# Side-chain chemistry of a minibinder against a bacterial NadR/Ttd14 AAA domain-containing protein

This site asks a binder to cover hydrophobic side chains while accommodating the acids and arginines around them, whose charges are costly to strip of water. The target is a bacterial NadR/Ttd14 AAA domain-containing protein, and the binder is a three-helix design of 67 residues. All structures and binding outcomes here are computed, not measured.

Target sequence: MRNRIASRHVVISGCSGGGKSTLLVELRRRGFETVEEPGRRIVEEELRGDGRALPWIDLEVFARRAIKVAAADRARMRRTEGWVFFDRGLLDAAVALEHASGVPVSETLSGHDRFHRQVFLTPLWPEIYHRDSERQQDLREGAAEYHRLVLAFDRLGYEPVILPKLNTTARADFVLNTLA

Starting binder: MSVRAFLRRYLDLRDPLMRRYFDAVMEEAPRDLAGVRGAEERAEAMKRYGRIALAIYRRLRAEERRR

Predicted complex (target, then binder):
């Protein structure tokens, strides 16, 4: 069963600013392996260079780069036993590539092993964003991204599981209980 | 997604340089994406603002190297 180890690879995705990072820190504190999203590494590298792969300059190039980084991150975890939690990753990058370029998510993911069937999503959390009109625009665009992710994960045969708006300890409990 | 939203998502704000960079973008970057409705027009505005954001980073990095 080539998917047995990969089925313990769990994606945590959803809206930016929805508490995803603190959830991943808590899961790591509880002894689980976690994998940081590729985007931070890409952005930091590109800021020191010519910036061609910065997501605000060329989202398609950024997404293709994120796919490569996410695949490498996953390969490093192939021998890890137990749950491995990915802060976004390959699935999210494929959705971003489809949005930027029209390349179907299924095509991008061809040849990659499946993740765990349940994908956890941080919900829209407007109370974190509301300061001015620019933040309202960001919230609307974040909602659009969220909906694209939910639809894509469902079409790929994953079960989107929306995280409750609870504190970090309770969210980690929810994730682990759902997986049990 | 705006340039500011991308920076908020991807910068490690615990890093003092990245915090300075984020703050500089918040202060200096244009706030004129409100009202831009067309996808093409937003993409072009995003690219313009993105180049301004990159220029701010390069300035701050040059200042750091002179210290």
């Amino acid at each position: 069963m080539r998917n047995r180890i990969a089925s313990r690879h769990v994606v945590i995705s959803g809206c930016s600013g929805g508490g995803k990072s603190t959830l991943l820190v808590e899961l790591r504190r509880r002894g689980f392996e976690t994998v940081e999203e590729p985007g931070r590494r890409i952005v930091e590298e590109e800021l020191r260079g010519d910036g061609r792969a910065l997501p605000w300059i060329d989202l398609e190039v950024f997404a293709r780069r994120a796919i490569k980084v996410a695949a490498a991150d996953r390969a490093r975890m192939r021998r890890t036993e137990g749950w491995v939690f990915f802060d976004r990753g390959l699935l999210d990058a494929a959705v971003a590539l489809e949005h930027a370029s029209g390349v179907p998510v299924s095509e991008t993911l061809s040849g990659h092993d499946r993740f765990h069937r349940q994908v956890f999503l941080t919900p829209l959390w407007p109370e974190i964003y509301h300061r001015d009109s620019e933040r309202q625009q960001d919230l609307r665009e974040g909602a659009a991204e969220y909906h694209r992710l939910v639809l894509a994960f469902d079409r790929l045969g994953y079960e989107p599981v929306i995280l409750p708006k609870l504190n970090t300890t309770a969210r980690a409990d929810f994730v682990l209980n759902t997986l049990a | 997604m705006s340039v500011r939203a991308f920076l908020r998502r991807y910068l490690d704000l615990r890093d003092p340089l990245m915090r300075r960079y984020f703050d500089a973008v918040m202060e200096e970057a244009p706030r004129d994406l409100a009202g831009v409705r067309g996808a093409e027009e937003r993409a072009e505005a995003m690219k313009r603002y993105g180049r301004i954001a990159l220029a701010i980073y390069r300035r701050l990095r040059a200042e750091e190297r002179r210290r």

Each candidate changes the binder and is compared with the baseline, the best design up to that point.

## 1. p.Val3Met and p.Leu7Asn

The p.Val3Met, p.Leu7Asn candidate is predicted to be less able to bind the target. Both original helix 1 residues lie against target Trp56, and the candidate has no reliable bound structure. Polar asparagine may suit the indole ring poorly, though its effect cannot be separated from methionine's. The baseline stands.

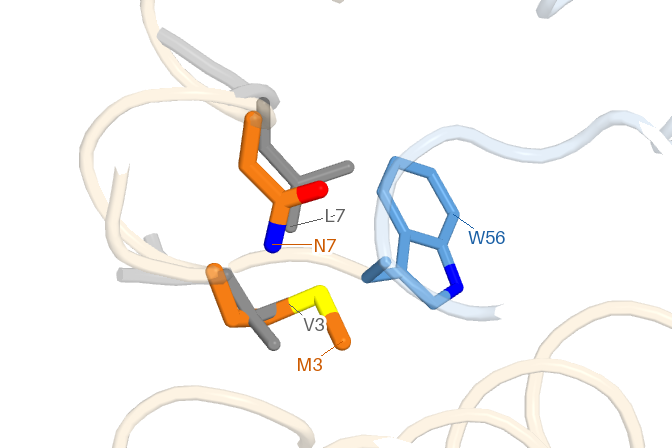
Changes p.Val3Met and p.Leu7Asn beside target Trp56, with old side chains gray, new ones orange and target residues blue. Only one of the repeated predictions is pictured each time, with dashes for its possible hydrogen bonds; the description keeps to bonds found in a majority of the models.

## 2. p.Met46Glu and p.Arg58Tyr

Versus the baseline, p.Met46Glu with p.Arg58Tyr is predicted to bind far worse. In helix 3, Met46 covers target Trp56 and Arg58 hydrogen-bonds to the backbone of target Gly49. The candidate cannot be placed with confidence. A charge against the indole or a lost hydrogen bond could be responsible, and neither change is kept.

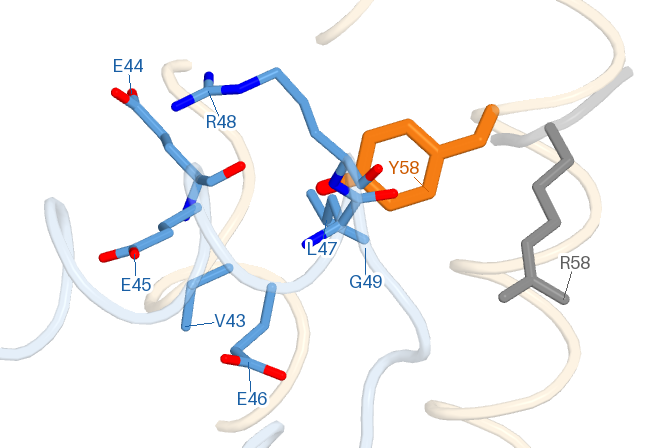
Change p.Arg58Tyr, overlaid on the baseline's pose, near target Val43 through Gly49.

## 3. p.Arg9Gln

The p.Arg9Gln candidate is expected to associate about as readily as the baseline. Arg9 in helix 1 forms a salt bridge with target Glu145 but sits near positively charged target Arg88. Glutamine only grazes these residues, while binder Phe6 gains contact with target Leu59. Losing an attraction and a repulsion together may roughly cancel out. Arg9 stays.

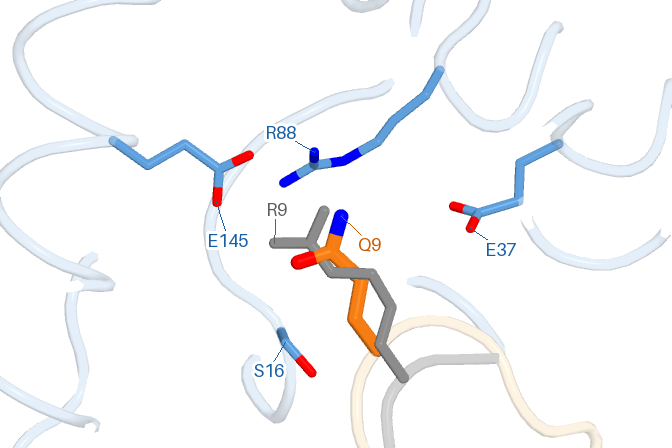
Change p.Arg9Gln among target Ser16, Glu37, Arg88 and Glu145.

## 4. p.Arg4Met and p.Phe6Leu

Together, p.Arg4Met and p.Phe6Leu are a predicted improvement on the baseline. In helix 1, Met4 gives up a salt bridge to target Glu134 and merely brushes target Asp138, while Leu6 keeps phenylalanine's contacts with target Pro55 and Trp56. Binder Leu54 gains target Ile57, but binder Met1 and Tyr10 lose their contacts with target Glu141 and Arg40, respectively. The smaller leucine may let the helix seat differently, though neither change is tested alone. Both carry forward.

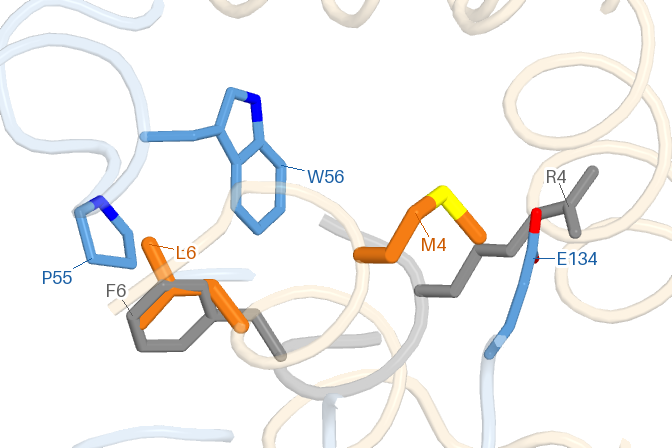
Changes p.Phe6Leu and p.Arg4Met with target Pro55, Trp56 and Glu134.

## 5. p.Leu11Tyr and p.Leu54Phe

Combining p.Leu11Tyr and p.Leu54Phe is predicted to leave the design far less able to bind. Loop residue Leu11 skims target Val43, Leu47 and Trp56, and Leu54 in helix 3 meets the target's own Leu54 and Ile57. No dependable complex emerges, perhaps because there is too little room for one or both rings. Both leucines stay.

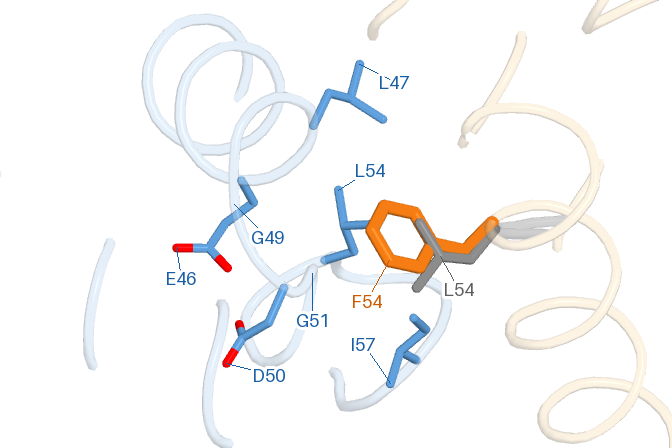
Change p.Leu54Phe near target Leu47, Leu54 and Ile57.

## 6. p.Val3Leu and p.Leu7Ile

Against the baseline, p.Val3Leu with p.Leu7Ile is computed to bind worse. Both helix 1 positions still touch target Trp56, but binder Met18 loses target Leu47 and binder Leu54 loses target Ile57. Side-chain shape seems to matter even when hydrophobicity is preserved. The pair is dropped.

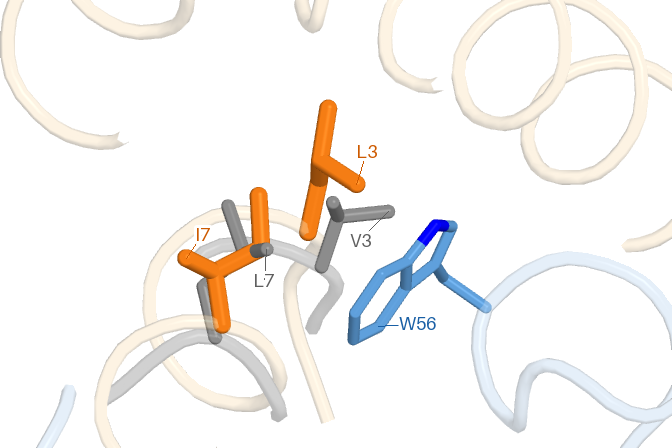
Changes p.Val3Leu and p.Leu7Ile beside target Trp56.

## 7. p.Met18Val

The p.Met18Val candidate is expected to associate less readily than the baseline. Met18 reaches from helix 2 to target Leu47, whereas valine makes no lasting contact. Other contacts rearrange, including the loss of binder Leu54's packing against target Ile57. Valine is probably too short, and its branching is also less suited to a helix. Met18 stays.

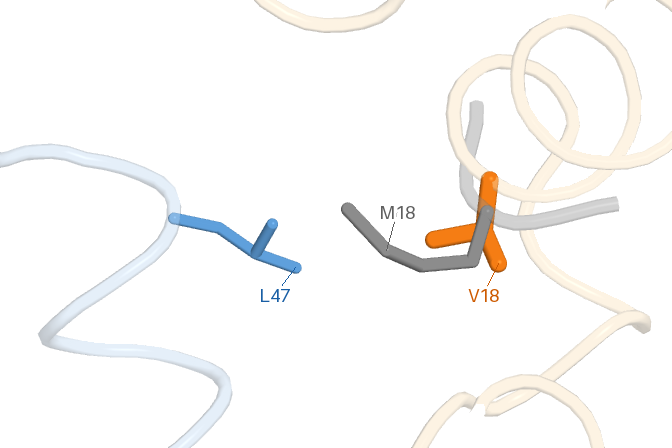
Change p.Met18Val with target Leu47.

## 8. p.Ala5Ser and p.Asp12Asn

For p.Ala5Ser with p.Asp12Asn, predicted binding is essentially unchanged. Ser5 in helix 1 hydrogen-bonds to target Asp138 and Glu141, which alanine scarcely reaches. However, loop residue 12 loses target Arg40, and binder Arg58 loses its bond to target Gly49. The gains and losses may offset each other, and the baseline stands.

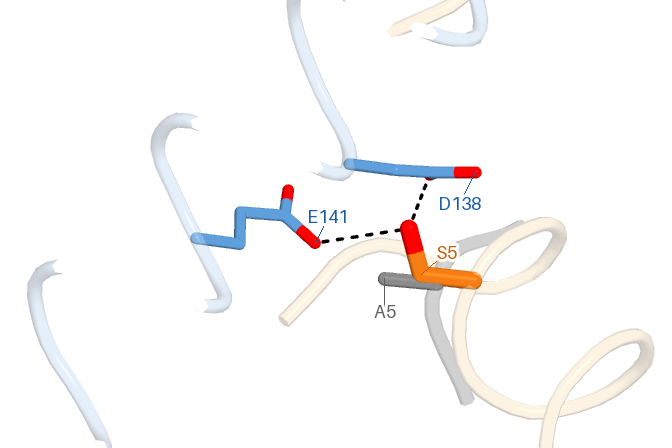
Change p.Ala5Ser beside target Asp138 and Glu141.

## 9. p.Arg8Ile

The p.Arg8Ile change is predicted to leave the design less able to bind. Arg8 in helix 1 pairs with target Asp138, despite lying near target Arg135. Isoleucine instead contacts target Ile128 and Tyr129 and makes a backbone hydrogen bond with target Ser16. These and neighboring gains apparently fail to repay the lost salt bridge and binder Leu54's lost contact with target Ile57. Arg8 stays.

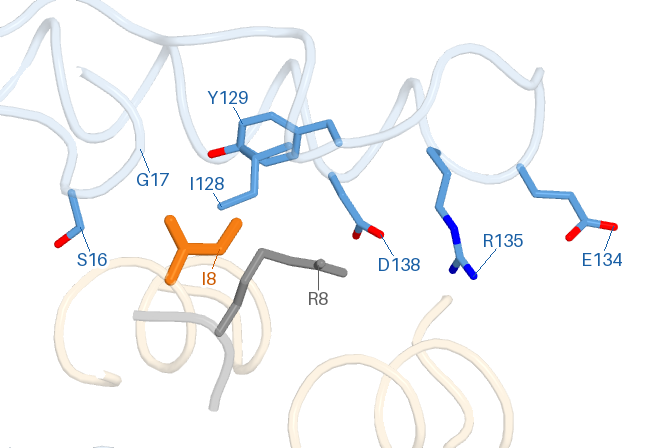
Change p.Arg8Ile among target Ser16, Ile128, Tyr129, Arg135 and Asp138.

## 10. p.Met1Lys and p.Val3Arg

Versus the baseline, p.Met1Lys with p.Val3Arg binds worse in the prediction. N-terminal Met1 rests against target Glu145, whereas lysine brings a positive charge near target Arg148. Arg3 in helix 1 gives up valine's contact with target Trp56. Repulsion and lost packing are both plausible costs, and neither change is kept.

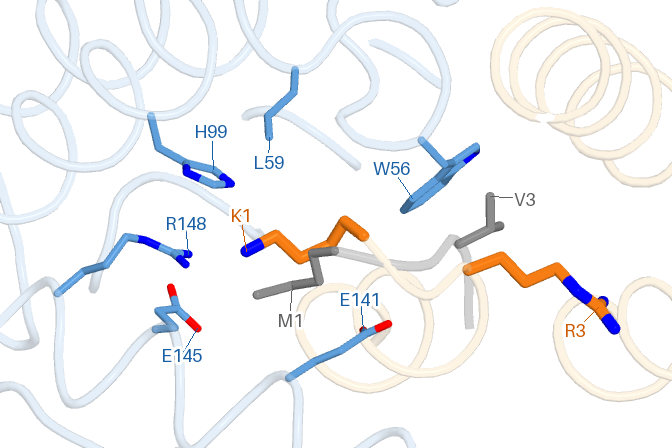
Changes p.Met1Lys and p.Val3Arg with target Trp56, Glu145 and Arg148.

## 11. p.Tyr10Phe

With p.Tyr10Phe, the binder is modelled as associating less readily than the baseline. Either ring at this helix 1 position nestles against target Gly39, Val43, Pro55 and Phe62, so the contacts do not explain the result. The hydroxyl is the only chemical difference and appears to contribute. Tyr10 stays.

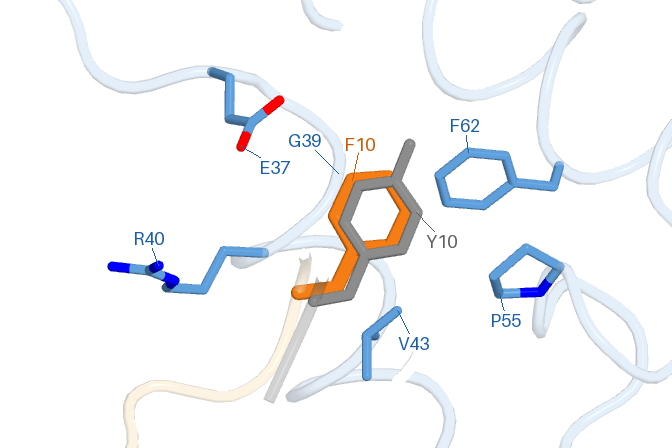
Change p.Tyr10Phe among target Glu37, Gly39, Arg40, Val43, Pro55 and Phe62.

## 12. p.Leu7Phe and p.Arg8Tyr

The pair p.Leu7Phe and p.Arg8Tyr is a large predicted regression from the baseline. It replaces helix 1 residues that cover target Trp56 and pair with target Asp138, and yields no trustworthy bound arrangement. Crowding, loss of the salt bridge or both may be the cause. The baseline stands.

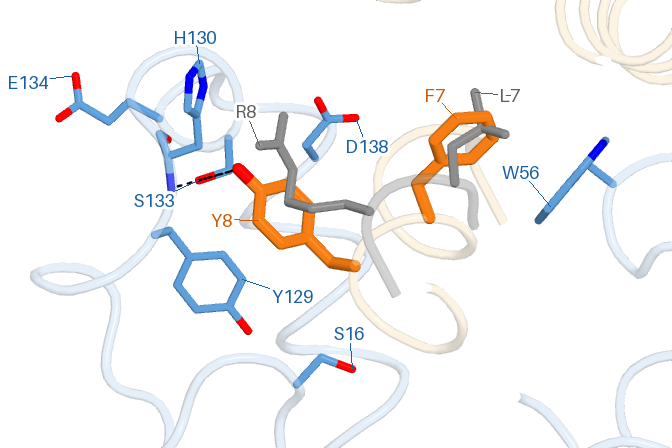
Changes p.Arg8Tyr and p.Leu7Phe near target Trp56, Tyr129, Glu134 and Asp138.

## 13. p.Ala5Phe

The p.Ala5Phe change is predicted to leave the design better able to bind. Where alanine hardly reaches the target from helix 1, phenylalanine lies against target Glu141 and Gly142. Binder Met1 also gains contact with target His99. Glycine's lack of a side chain probably leaves a shallow surface that the ring can cover. Phe5 joins the baseline.

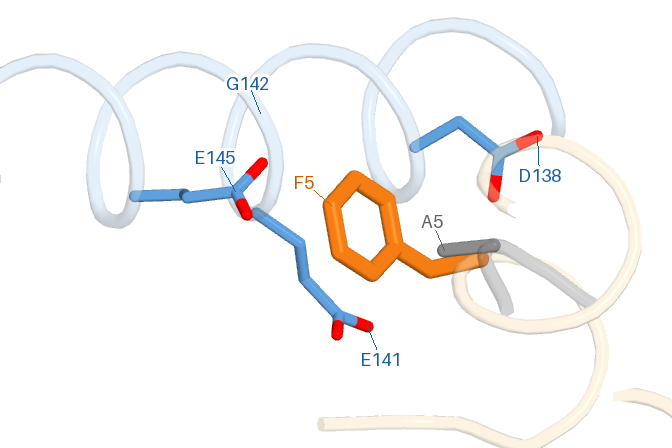
Change p.Ala5Phe with target Asp138, Glu141, Gly142 and Glu145.

## 14. p.Met26Gln and p.Arg59Glu

Against the baseline, p.Met26Gln with p.Arg59Glu is computed to bind better. Position 26 in helix 2 only grazes target Glu134 before and after, and position 59 in helix 3 has no persistent target contact in either form. The contacts offer no explanation, although an effect on the binder's own fold or charge is possible. Both changes carry forward.

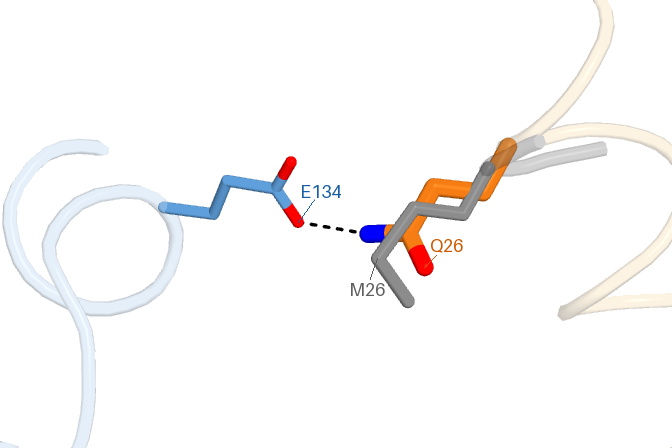
Change p.Met26Gln near target Glu134.

## 15. p.Phe5Trp and p.Leu7His

Together, p.Phe5Trp and p.Leu7His are a predicted step back from the baseline. In helix 1, Trp5 extends its footprint to target Asp138 and Glu145, and His7 still meets target Trp56. Packing against target Leu47 grows, but binder Ser2 and Arg58 lose hydrogen bonds to target Glu141 and Asp50, respectively. Tryptophan's bulk or histidine's polarity could be the cost, and neither is kept.

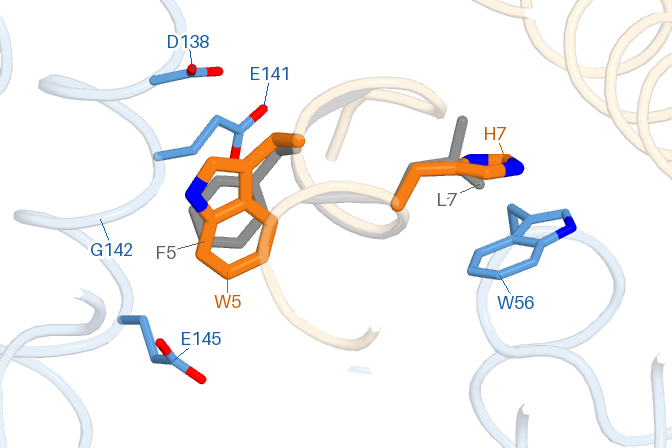
Changes p.Phe5Trp and p.Leu7His with target Trp56, Asp138, Glu141, Gly142 and Glu145.

## The resulting design and what the target favors

The best design overall is candidate 14, which carries p.Arg4Met, p.Ala5Phe, p.Phe6Leu, p.Met26Gln and p.Arg59Glu. It is predicted to bind far better than the starting binder, with a confidently modelled interface.

Final binder: MSVMFLLRRYLDLRDPLMRRYFDAVQEEAPRDLAGVRGAEERAEAMKRYGRIALAIYRELRAEERRR

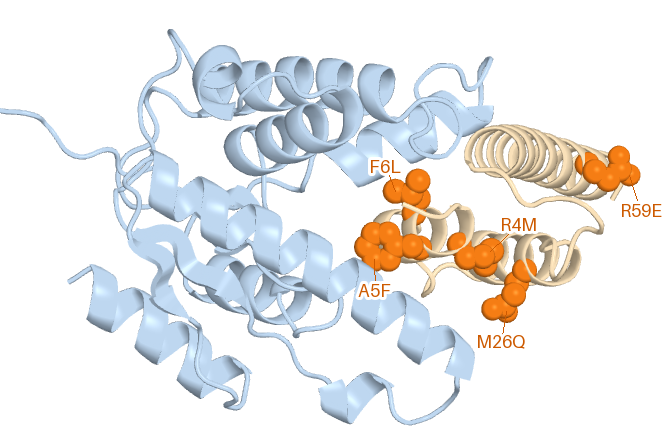
The whole final complex, with the target pale blue, the binder pale orange and side chains that differ from the start as orange spheres.

The predictions favor an interface centered on binder helix 1. Aliphatic Val3, Leu6 and Leu7 cover target Trp56, and Phe5 lies over target Glu141 and Gly142. Single changes favor phenylalanine over alanine at binder position 5, tyrosine over phenylalanine at 10, and arginine over isoleucine at 8, opposite target Asp138. Position 9 tolerates glutamine.

On the other helices, binder Tyr21 and Tyr57 cover target Leu47, though neither is varied. Binder Leu54 meets target Leu54, and binder Arg58 bonds to the backbone of target Gly49 and Asp50. Methionine is preferred to valine at binder position 18.

The predictions disfavor candidates that put polar or charged residues against target Trp56, or aromatic rings at binder positions 7, 11 and 54, although these warnings all rest on paired changes. Added contacts alone do not ensure better predicted binding, particularly when existing salt bridges or hydrogen bonds are lost.